The starting design is an antibody Fv, with a heavy chain (HC) and a light chain (LC), modelled against an HTH luxR-type domain-containing protein from Gammaproteobacteria. The HC loops cover a helical face of the target, while the LC reaches an adjacent loop.

Target sequence: MSERELQVMMMITRGTNVQLIAESLHLSAKTVNSYRYRIFIKLKVKNDVELTLLAIRYGIVDSEAVTV

Starting design: VH: QVQLQQPGAELVKPGASVKVSCKASGYDVDVAYFYWVKQRPGQGLEWIGRILPYDGNTNYNQKFKGKATLTVDKSSSTAYMQLSSLTSEDSAVYYCAIELILDDDGMQYWGQGTSVTVSS VL: DIVMTQSQKFMSTSVGDRVSVTCKASQNVNNDLAWYQQKPGQSPKALIYSASNRASGVPDRFTGSGSGTDFTLTISNVQSEDLAEYFCQQSYSDPETFGAGTKLELK

In silico complex, binder last:
């Protein structure tokens, strides 16, 4: 995964929506969505929830930081 | 190698509909956007919209909402554009193009175009 | 919609010359700018993506430059096969939009 893909993945797993990611990275919403789909394809996940669960399982994101 | 096949021409009557196909080969369509572009002499190129076979997501140019409907059949690797309620303004060459998601190359692969003629 | 303006509809040149085709966006499109070549009866052919990256198989005499709102396609050492129409396209904001084109003609 590229550095930009990793940035987008980390923001998705923290619950940041596409519009806020786009503003933060000075990208278009289309470009952020393109990165989002690349991540989904590479990691074989279907959506942001599956991505977040995968990230927690592999220790990339702290599960204790996630509150219901 | 990516190849896109479109029918060469369609002759249709005003008020009818036409469905233009775009068959992809040499690539997994789940990892690509399909784009559709209209070209009329003297009016240049107009982006109609895109569809992503991965989850069926579509984005339309507002100008073509209600005119164009984009679909895809993953099993045949074929994208479709249906144009409805045809008028003479719809007479144009219509291109499909493909952008590979895993690359940053934009619309790098183009079909040869379908010439749609709306004639009474 | 973002308007892409190619101010010159026609440009005359000679084989061996250097020519620059310009494209101006009505608002910032970052580097999300492509250039296409189209010959009569053919589909567009991608030349440049991301403002400055040559597409595969494109000769190095084609150079893209610029960012933001002002973009240039430069053709050095023009060849007879380069006589075509050239379009810019932004992919920053939906709807994606094209310039009206610039036809390169032989003097």
């Amino acid at each position: 995964m590229s550095e930009r893909e990793l940035q987008v993945m980390m923001m998705i797993t923290r619950g940041t929506n596409v519009q806020l990611i786009a503003e933060s990275l000075h990208l278009s919403a289309k470009t952020v969505n393109s990165y989002r789909y690349r991540i989904f394809i590479k990691l074989k996940v279907k959506n942001d929830v599956e991505l977040t669960l995968l990230a927690i399982r592999y220790g990339i994101v702290d599960s204790e930081a996630v509150t219901v | 190698q990516v190849q896109l096949q479109q029918p060469g021409a369609e002759l249709v009557k005003p008020g009818a509909s036409v469905k233009v196909s775009c068959k992809a080969s040499g690539y997994d369509v789940d990892v690509a956007y399909f784009y559709w572009v209209k070209q009329r002499p003297g009016q240049g190129l107009e982006w109609i919209g895109r569809i992503l076979p991965y989850d069926g997501n579509t984005n339309y140019n507002q100008k073509f909402k209600g005119k164009a409907t984009l679909t895809v059949d993953k099993s045949s690797s074929t994208a479709y554009m249906q144009l409805s309620s045809l008028t003479s303004e719809d007479s144009a060459v219509y291109y499909c193009a493909i952008e590979l998601i895993l690359d940053d190359d934009g619309m790098q692969y183009w079909g040869q175009g379908t010439s749609v003629t709306v004639s009474s | 919609d973002i308007v892409m303006t190619q101010s010159q509809k026609f440009m005359s040149t000679s084989v061996g010359d250097r020519v620059s085709v310009t494209c101006k966006a009505s608002q910032n499109v970052n580097n999300d700018l492509a250039w296409y070549q189209q010959k009569p009866g053919q589909s567009p052919k991608a030349l440049i993506y991301s403002a400055s990256n040559r597409a595969s198989g494109v000769p190095d005499r084609f150079t893209g430059s610029g960012s933001g709102t002002d973009f240039t396609l430069t053709i050095s050492n023009v060849q007879s096969e380069d006589l075509a129409e050239y379009f810019c396209q932004q992919s920053y904001s939906d709807p994606e939009t094209f310039g009206a084109g610039t036809k390169l003609e032989l003097k």

All structures and outcomes described here are computed, not measured. Residues are numbered sequentially along each chain, without a standard antibody scheme.

HC V31, L52, Y54, D55 and I101 gather around target Y37, F40 and I41. Target K30 pairs with HC E99 and hydrogen-bonds to HC Y35, while target R38 pairs with HC D104. LC N30 and Y92 meet the loop at target H26 and S28. Each trial mutates the incumbent, the best design up to that point.

Trial 1 makes HC I101F in CDR-H3, where the isoleucine rests against target Y37, R38 and I41 and its backbone hydrogen-bonds to R38. Predicted binding after the mutation is worse than that of the incumbent. The phenylalanine keeps these contacts, but HC V31 loses target I41, suggesting that the ring disturbs neighboring packing.

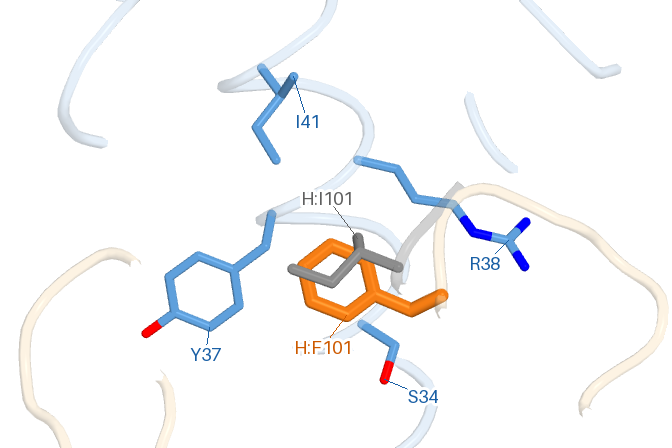
HC I101F beside target S34, Y37, R38 and I41, with the old side chain gray, the new one orange and target residues blue. These views use one predicted model apiece and draw its polar contacts as dashes; only those that persist from model to model count as bonds in the text.

Trial 2 makes LC N30V, replacing a CDR-L1 asparagine that hydrogen-bonds to the backbone of target H26. The mutation yields a binder predicted to be equivalent to the incumbent, and it is not kept. Valine only grazes H26, but LC D32 gains a hydrogen bond to target S28, which may offset the loss.

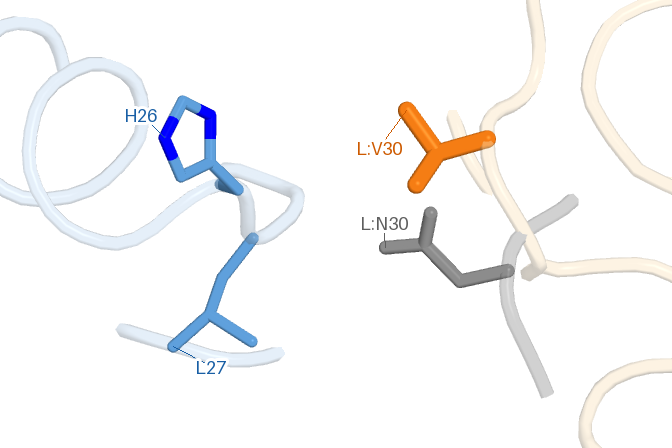
LC N30V beside target H26 and L27.

Trial 3 makes HC I101H, again replacing the isoleucine that lies on target Y37, R38 and I41. It is predicted to reduce affinity relative to the incumbent. The histidine finds no stable partner and the binder shifts. Target R38 trades its salt bridge with HC D104 for contacts with HC V31 and the HC L100 backbone, and HC Y54 loses its hydrogen bond to target V45. A polar ring probably suits this largely nonpolar patch poorly.

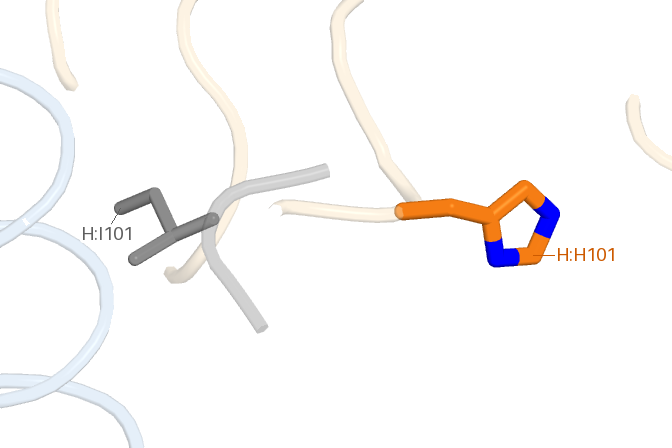
HC I101H, with the old binder laid onto the new pose and no target residue near enough to draw.

Trial 4 makes HC I101E + LC Y92T, changing that same isoleucine and a CDR-L3 tyrosine that leans on target S28. In predicted binding, the pair is a step backward from the incumbent. Neither new residue holds a contact, and the binder shifts, with target R38 changing partners as in trial 3. That resemblance points to the polar residue at HC 101, although the mutations are not separated.

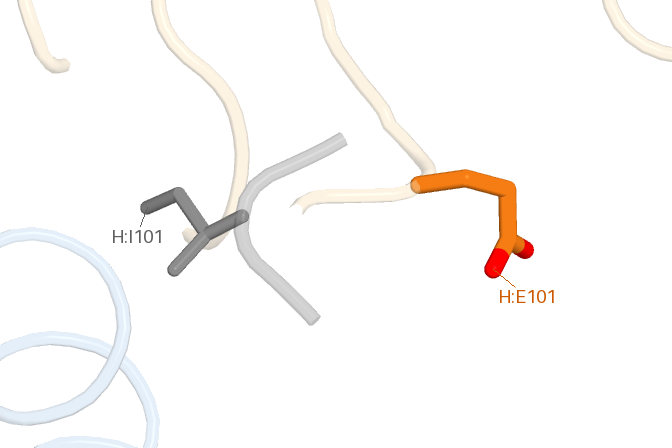
HC I101E, with the old binder laid onto the new pose and no target residue near enough to draw.

Trial 5 makes HC I101W + D104A, altering both the isoleucine's packing and the aspartate's salt bridge with target R38. Predicted binding is far worse than that of the incumbent. The variant cannot be placed on the target reliably, so its contacts offer no explanation. Excess bulk and the lost charge pair are both plausible causes.

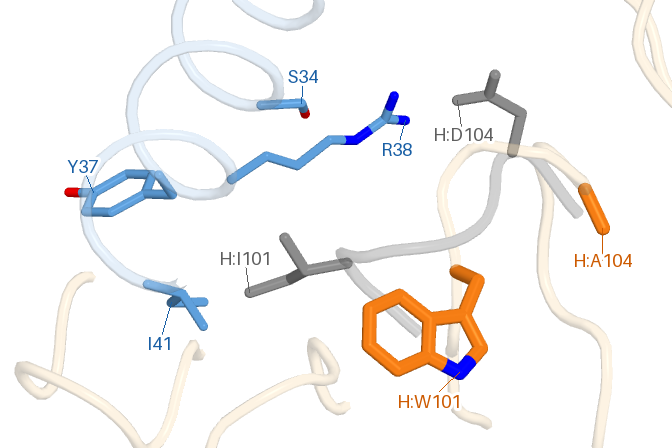
HC I101W + D104A laid onto the earlier design's pose, beside target S34, Y37, R38 and I41.

Trial 6 makes HC N57S + LC N30R. The HC asparagine just brushes target Y37, and the LC asparagine bonds to the target H26 backbone. The pair yields a binder predicted to be looser than the incumbent. Both replacements make only marginal contact, and HC I101 comes away from target R38. The H26 bond is also lost, but trial 2 tolerates that, so it is unlikely to be the whole cause.

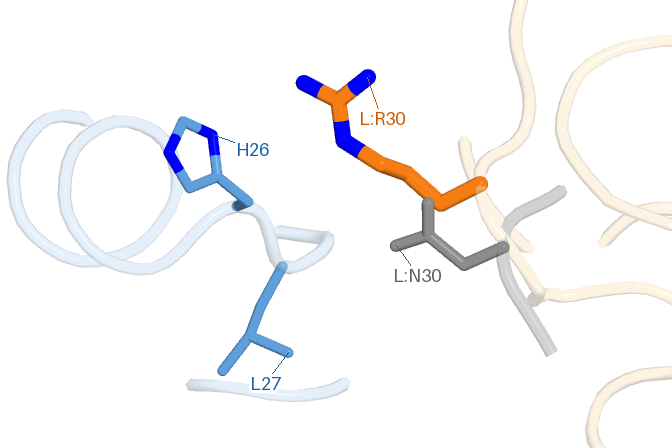
LC N30R beside target H26 and L27.

Trial 7 makes HC R50Y + LC D32T. The CDR-H2 arginine sits near the like charge of target K30, and the aspartate lightly touches target S28 and T31. Together the mutations are predicted to reduce affinity relative to the incumbent. Neither new side chain engages the target, HC I101 loses target R38, and LC Y92 loses target S28. Any relief of charge repulsion seems outweighed by the lost packing.

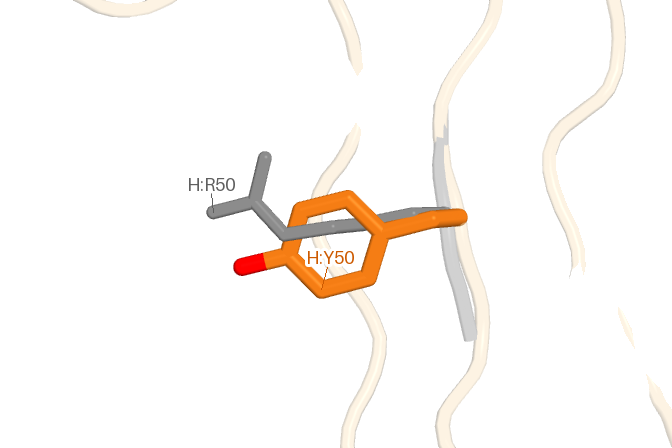
HC R50Y, with the old binder laid onto the new pose and no target residue near enough to draw.

Trial 8 makes LC Y92W, replacing the tyrosine that rests on target S28. In predicted binding, this is an improvement, and the variant becomes the incumbent. The tryptophan lies across target H26, L27 and S28, so its broader ring probably helps by covering more of the loop.

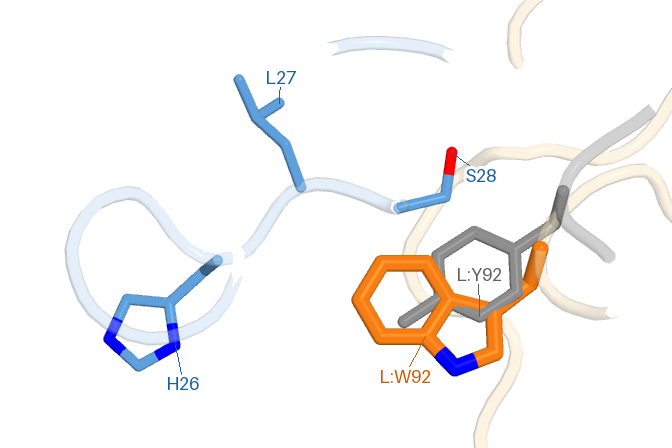
LC Y92W beside target H26, L27 and S28.

Trial 9 makes HC Y33S + Y35E in CDR-H1. In the incumbent, HC Y33 lies against target K30 and hydrogen-bonds to target S34, while HC Y35 hydrogen-bonds to K30. Predicted binding is worse than that of the incumbent. Neither replacement keeps a contact and the binder moves, with LC E96 forming a salt bridge to K30. Added negative charge near the lysine apparently cannot replace the tyrosines' fit.

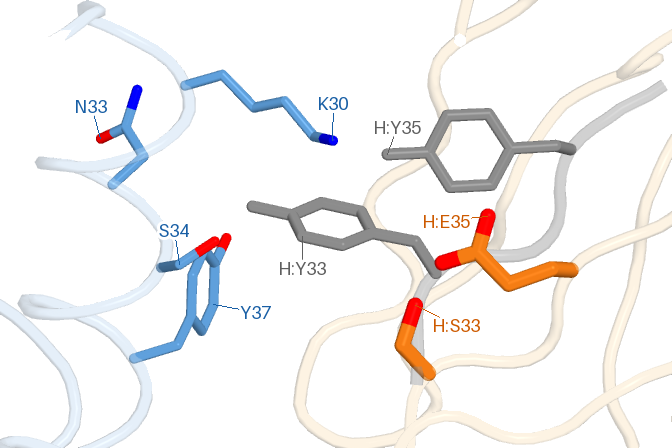
HC Y33S + Y35E beside target K30, N33, S34 and Y37.

Trial 10 makes HC I101F in the design carrying LC W92, where the isoleucine touches target S34, Y37 and R38 and keeps its backbone bond to R38. The mutation yields a binder predicted to be looser than the incumbent. The ring misses Y37, and HC L102 loses R38. As in trial 1, the extra bulk appears to cost nearby packing.

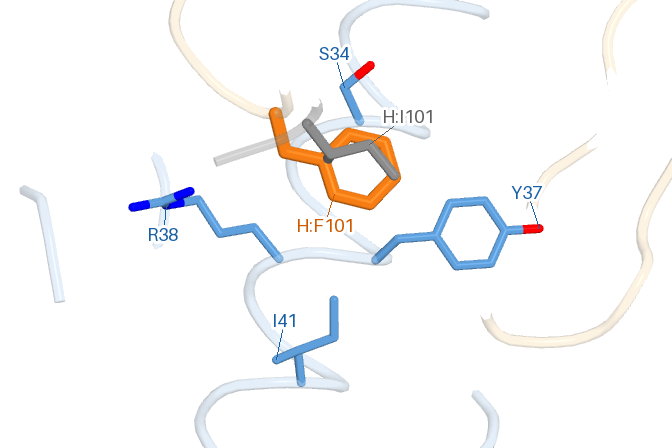
HC I101F beside target S34, Y37, R38 and I41.

Trial 11 makes LC W92N, removing the ring that spans target H26, L27 and S28. It is predicted to reduce affinity relative to the incumbent. The asparagine is left with a backbone hydrogen bond to S28, which seems a poor substitute for aromatic packing.

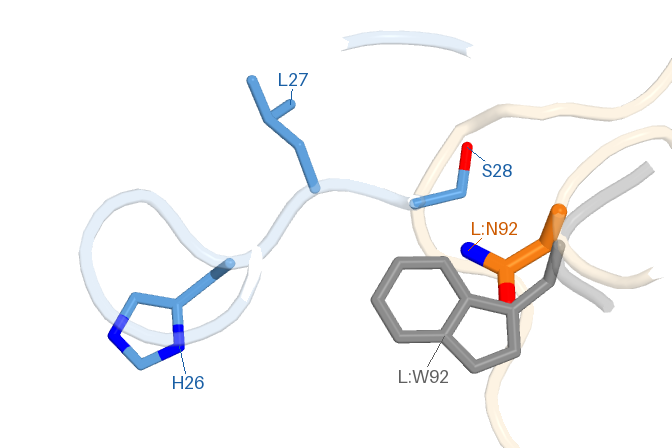
LC W92N beside target H26, L27 and S28.

Trial 12 makes HC L52T, replacing a CDR-H2 leucine that sits against target Y37. In predicted binding, this improves on the incumbent, and it is carried forward with LC W92. Threonine still touches Y37, while HC Y33 gains packing on Y37 and a hydrogen bond to the target S34 backbone. The shorter side chain may give that tyrosine room to settle against the helix.

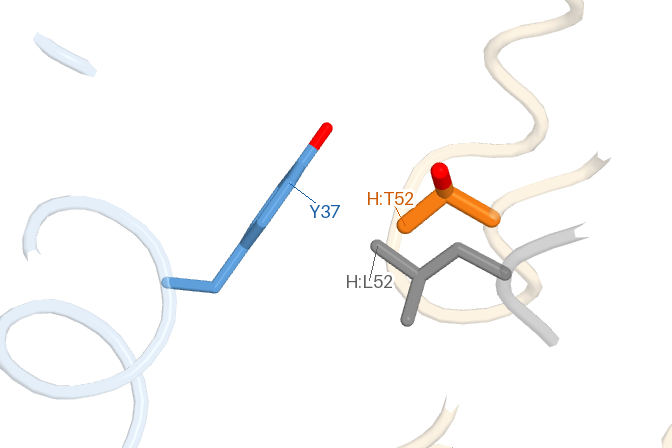
HC L52T beside target Y37.

Trial 13 makes HC D55F + D104Y. HC D55 both contacts and hydrogen-bonds to target Y37, and HC D104 pairs with target R38. Predicted binding is far worse than that of the incumbent. HC F55 lies on target Y37 and F40, and HC Y104 lies on target Y35 and R38, hydrogen-bonding to the latter. However, both aspartates' bonds are gone, HC Y54 loses target Y37, and HC Y33 loses its bond to the target S34 backbone. The new rings probably cannot repay these losses, though neither mutation is tested alone.

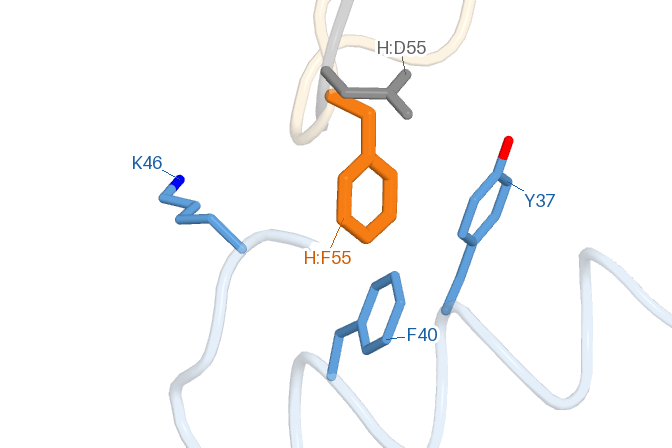
HC D55F beside target Y37, F40 and K46.

Trial 14 makes LC E96W, replacing a CDR-L3 glutamate that has no persistent target contact. The mutation yields a binder predicted to match the incumbent, and it is not kept. The tryptophan reaches target K30, but further packing on this already engaged lysine appears to add little.

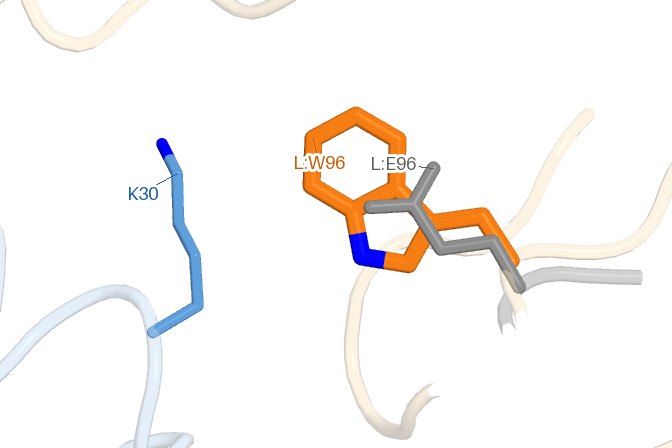
LC E96W beside target K30.

Trial 15 makes HC R50V, at an arginine that now only skims target K30. It is predicted to reduce affinity relative to the incumbent. Valine does not reach the target, and HC Y33 loses both its packing on K30 and its bond to the target S34 backbone. Considered with trial 7, this suggests that the arginine supports neighboring contacts despite its charge.

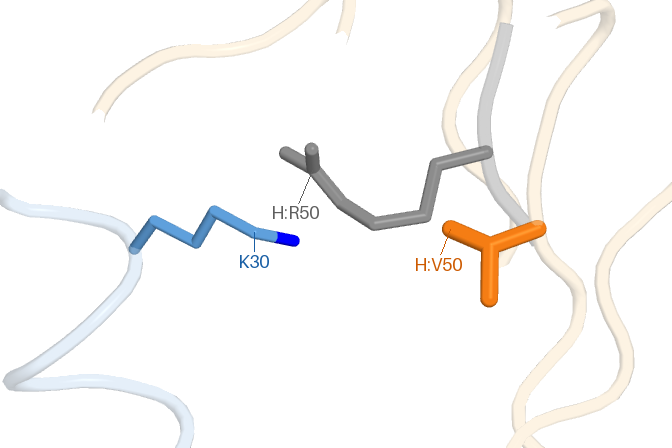
HC R50V beside target K30.

Trial 16 makes LC W92Y, reverting a tryptophan that now rests on target L27 and S28. In predicted binding, this is neither a gain nor a loss, and the incumbent keeps its tryptophan. Tyrosine touches only S28. The advantage seen in trial 8 thus seems to depend on context, perhaps because the tryptophan covers less of the loop once HC T52 is present.

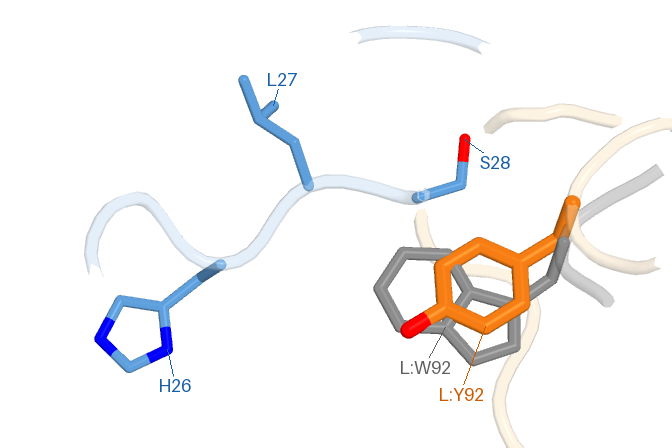
LC W92Y beside target H26, L27 and S28.

Trial 17 makes HC Y54F + I101F. The tyrosine lies on target Y37, F40 and I41 and hydrogen-bonds to the target V45 backbone, while the isoleucine touches Y37 and R38, with a backbone bond to R38. Predicted binding is better than that of the incumbent, and both mutations are kept. HC F54 gives up the hydrogen bond but extends its packing to target K46, and HC F101 leaves R38 to lie on target S34, Y37 and I41. HC Y33 and Y35 gain hydrogen bonds to target K30, the former through the lysine's backbone. Losing the hydroxyl may let the rings settle together, but HC I101F fares worse alone in earlier backgrounds and HC Y54F is never tested alone, so the credit belongs to the pair.

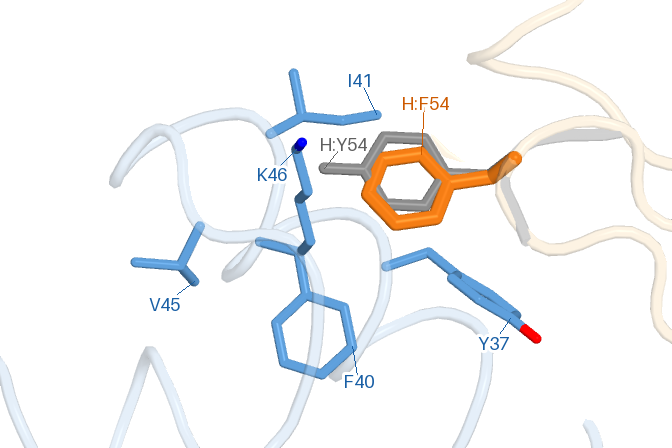
HC Y54F beside target Y37, F40, I41, V45 and K46.

The best design overall carries HC L52T + Y54F + I101F and LC Y92W. It is predicted to bind far better than the starting design, with moderate confidence in the modelled interface.

Final design: VH: QVQLQQPGAELVKPGASVKVSCKASGYDVDVAYFYWVKQRPGQGLEWIGRITPFDGNTNYNQKFKGKATLTVDKSSSTAYMQLSSLTSEDSAVYYCAIELFLDDDGMQYWGQGTSVTVSS VL: DIVMTQSQKFMSTSVGDRVSVTCKASQNVNNDLAWYQQKPGQSPKALIYSASNRASGVPDRFTGSGSGTDFTLTISNVQSEDLAEYFCQQSWSDPETFGAGTKLELK

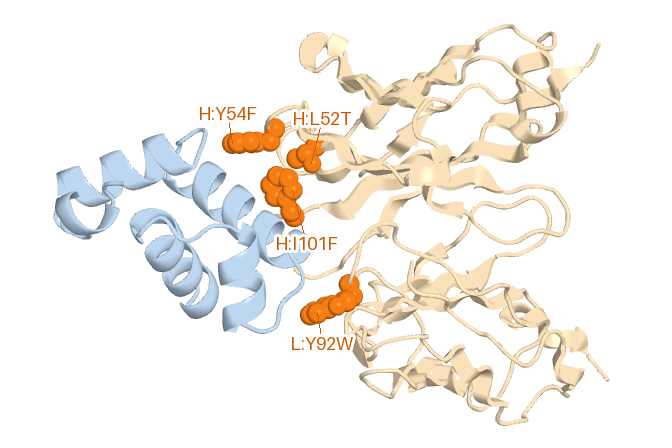
The whole final complex, with the target pale blue, the binder pale orange and side chains that differ from the start shown as orange spheres.

On this target, the predictions favor nonpolar cover over Y37, F40 and I41. HC V31, F54 and F101 supply it, alongside a compact threonine at HC 52 and the hydrogen bond from HC D55. HC 101 suits isoleucine, or phenylalanine in the company of HC T52 and F54. Around target K30 and S34, the favored set is HC Y33 and Y35 for aromatic fit and hydrogen bonding, HC E99 for the salt bridge, and HC R50 as a likely support. The target loop from H26 to S28 favors an aromatic residue at LC 92, while LC 30 tolerates valine and LC 96 tolerates tryptophan without predicted gain.

The predictions argue against polar or charged residues at HC 101, asparagine at LC 92, replacing both CDR-H1 tyrosines, and removing HC R50 merely because it faces a lysine. Replacing HC D104 also calls for caution because it accompanies both large predicted losses, although it is never changed alone and its salt bridge with target R38 is not among the final design's contacts.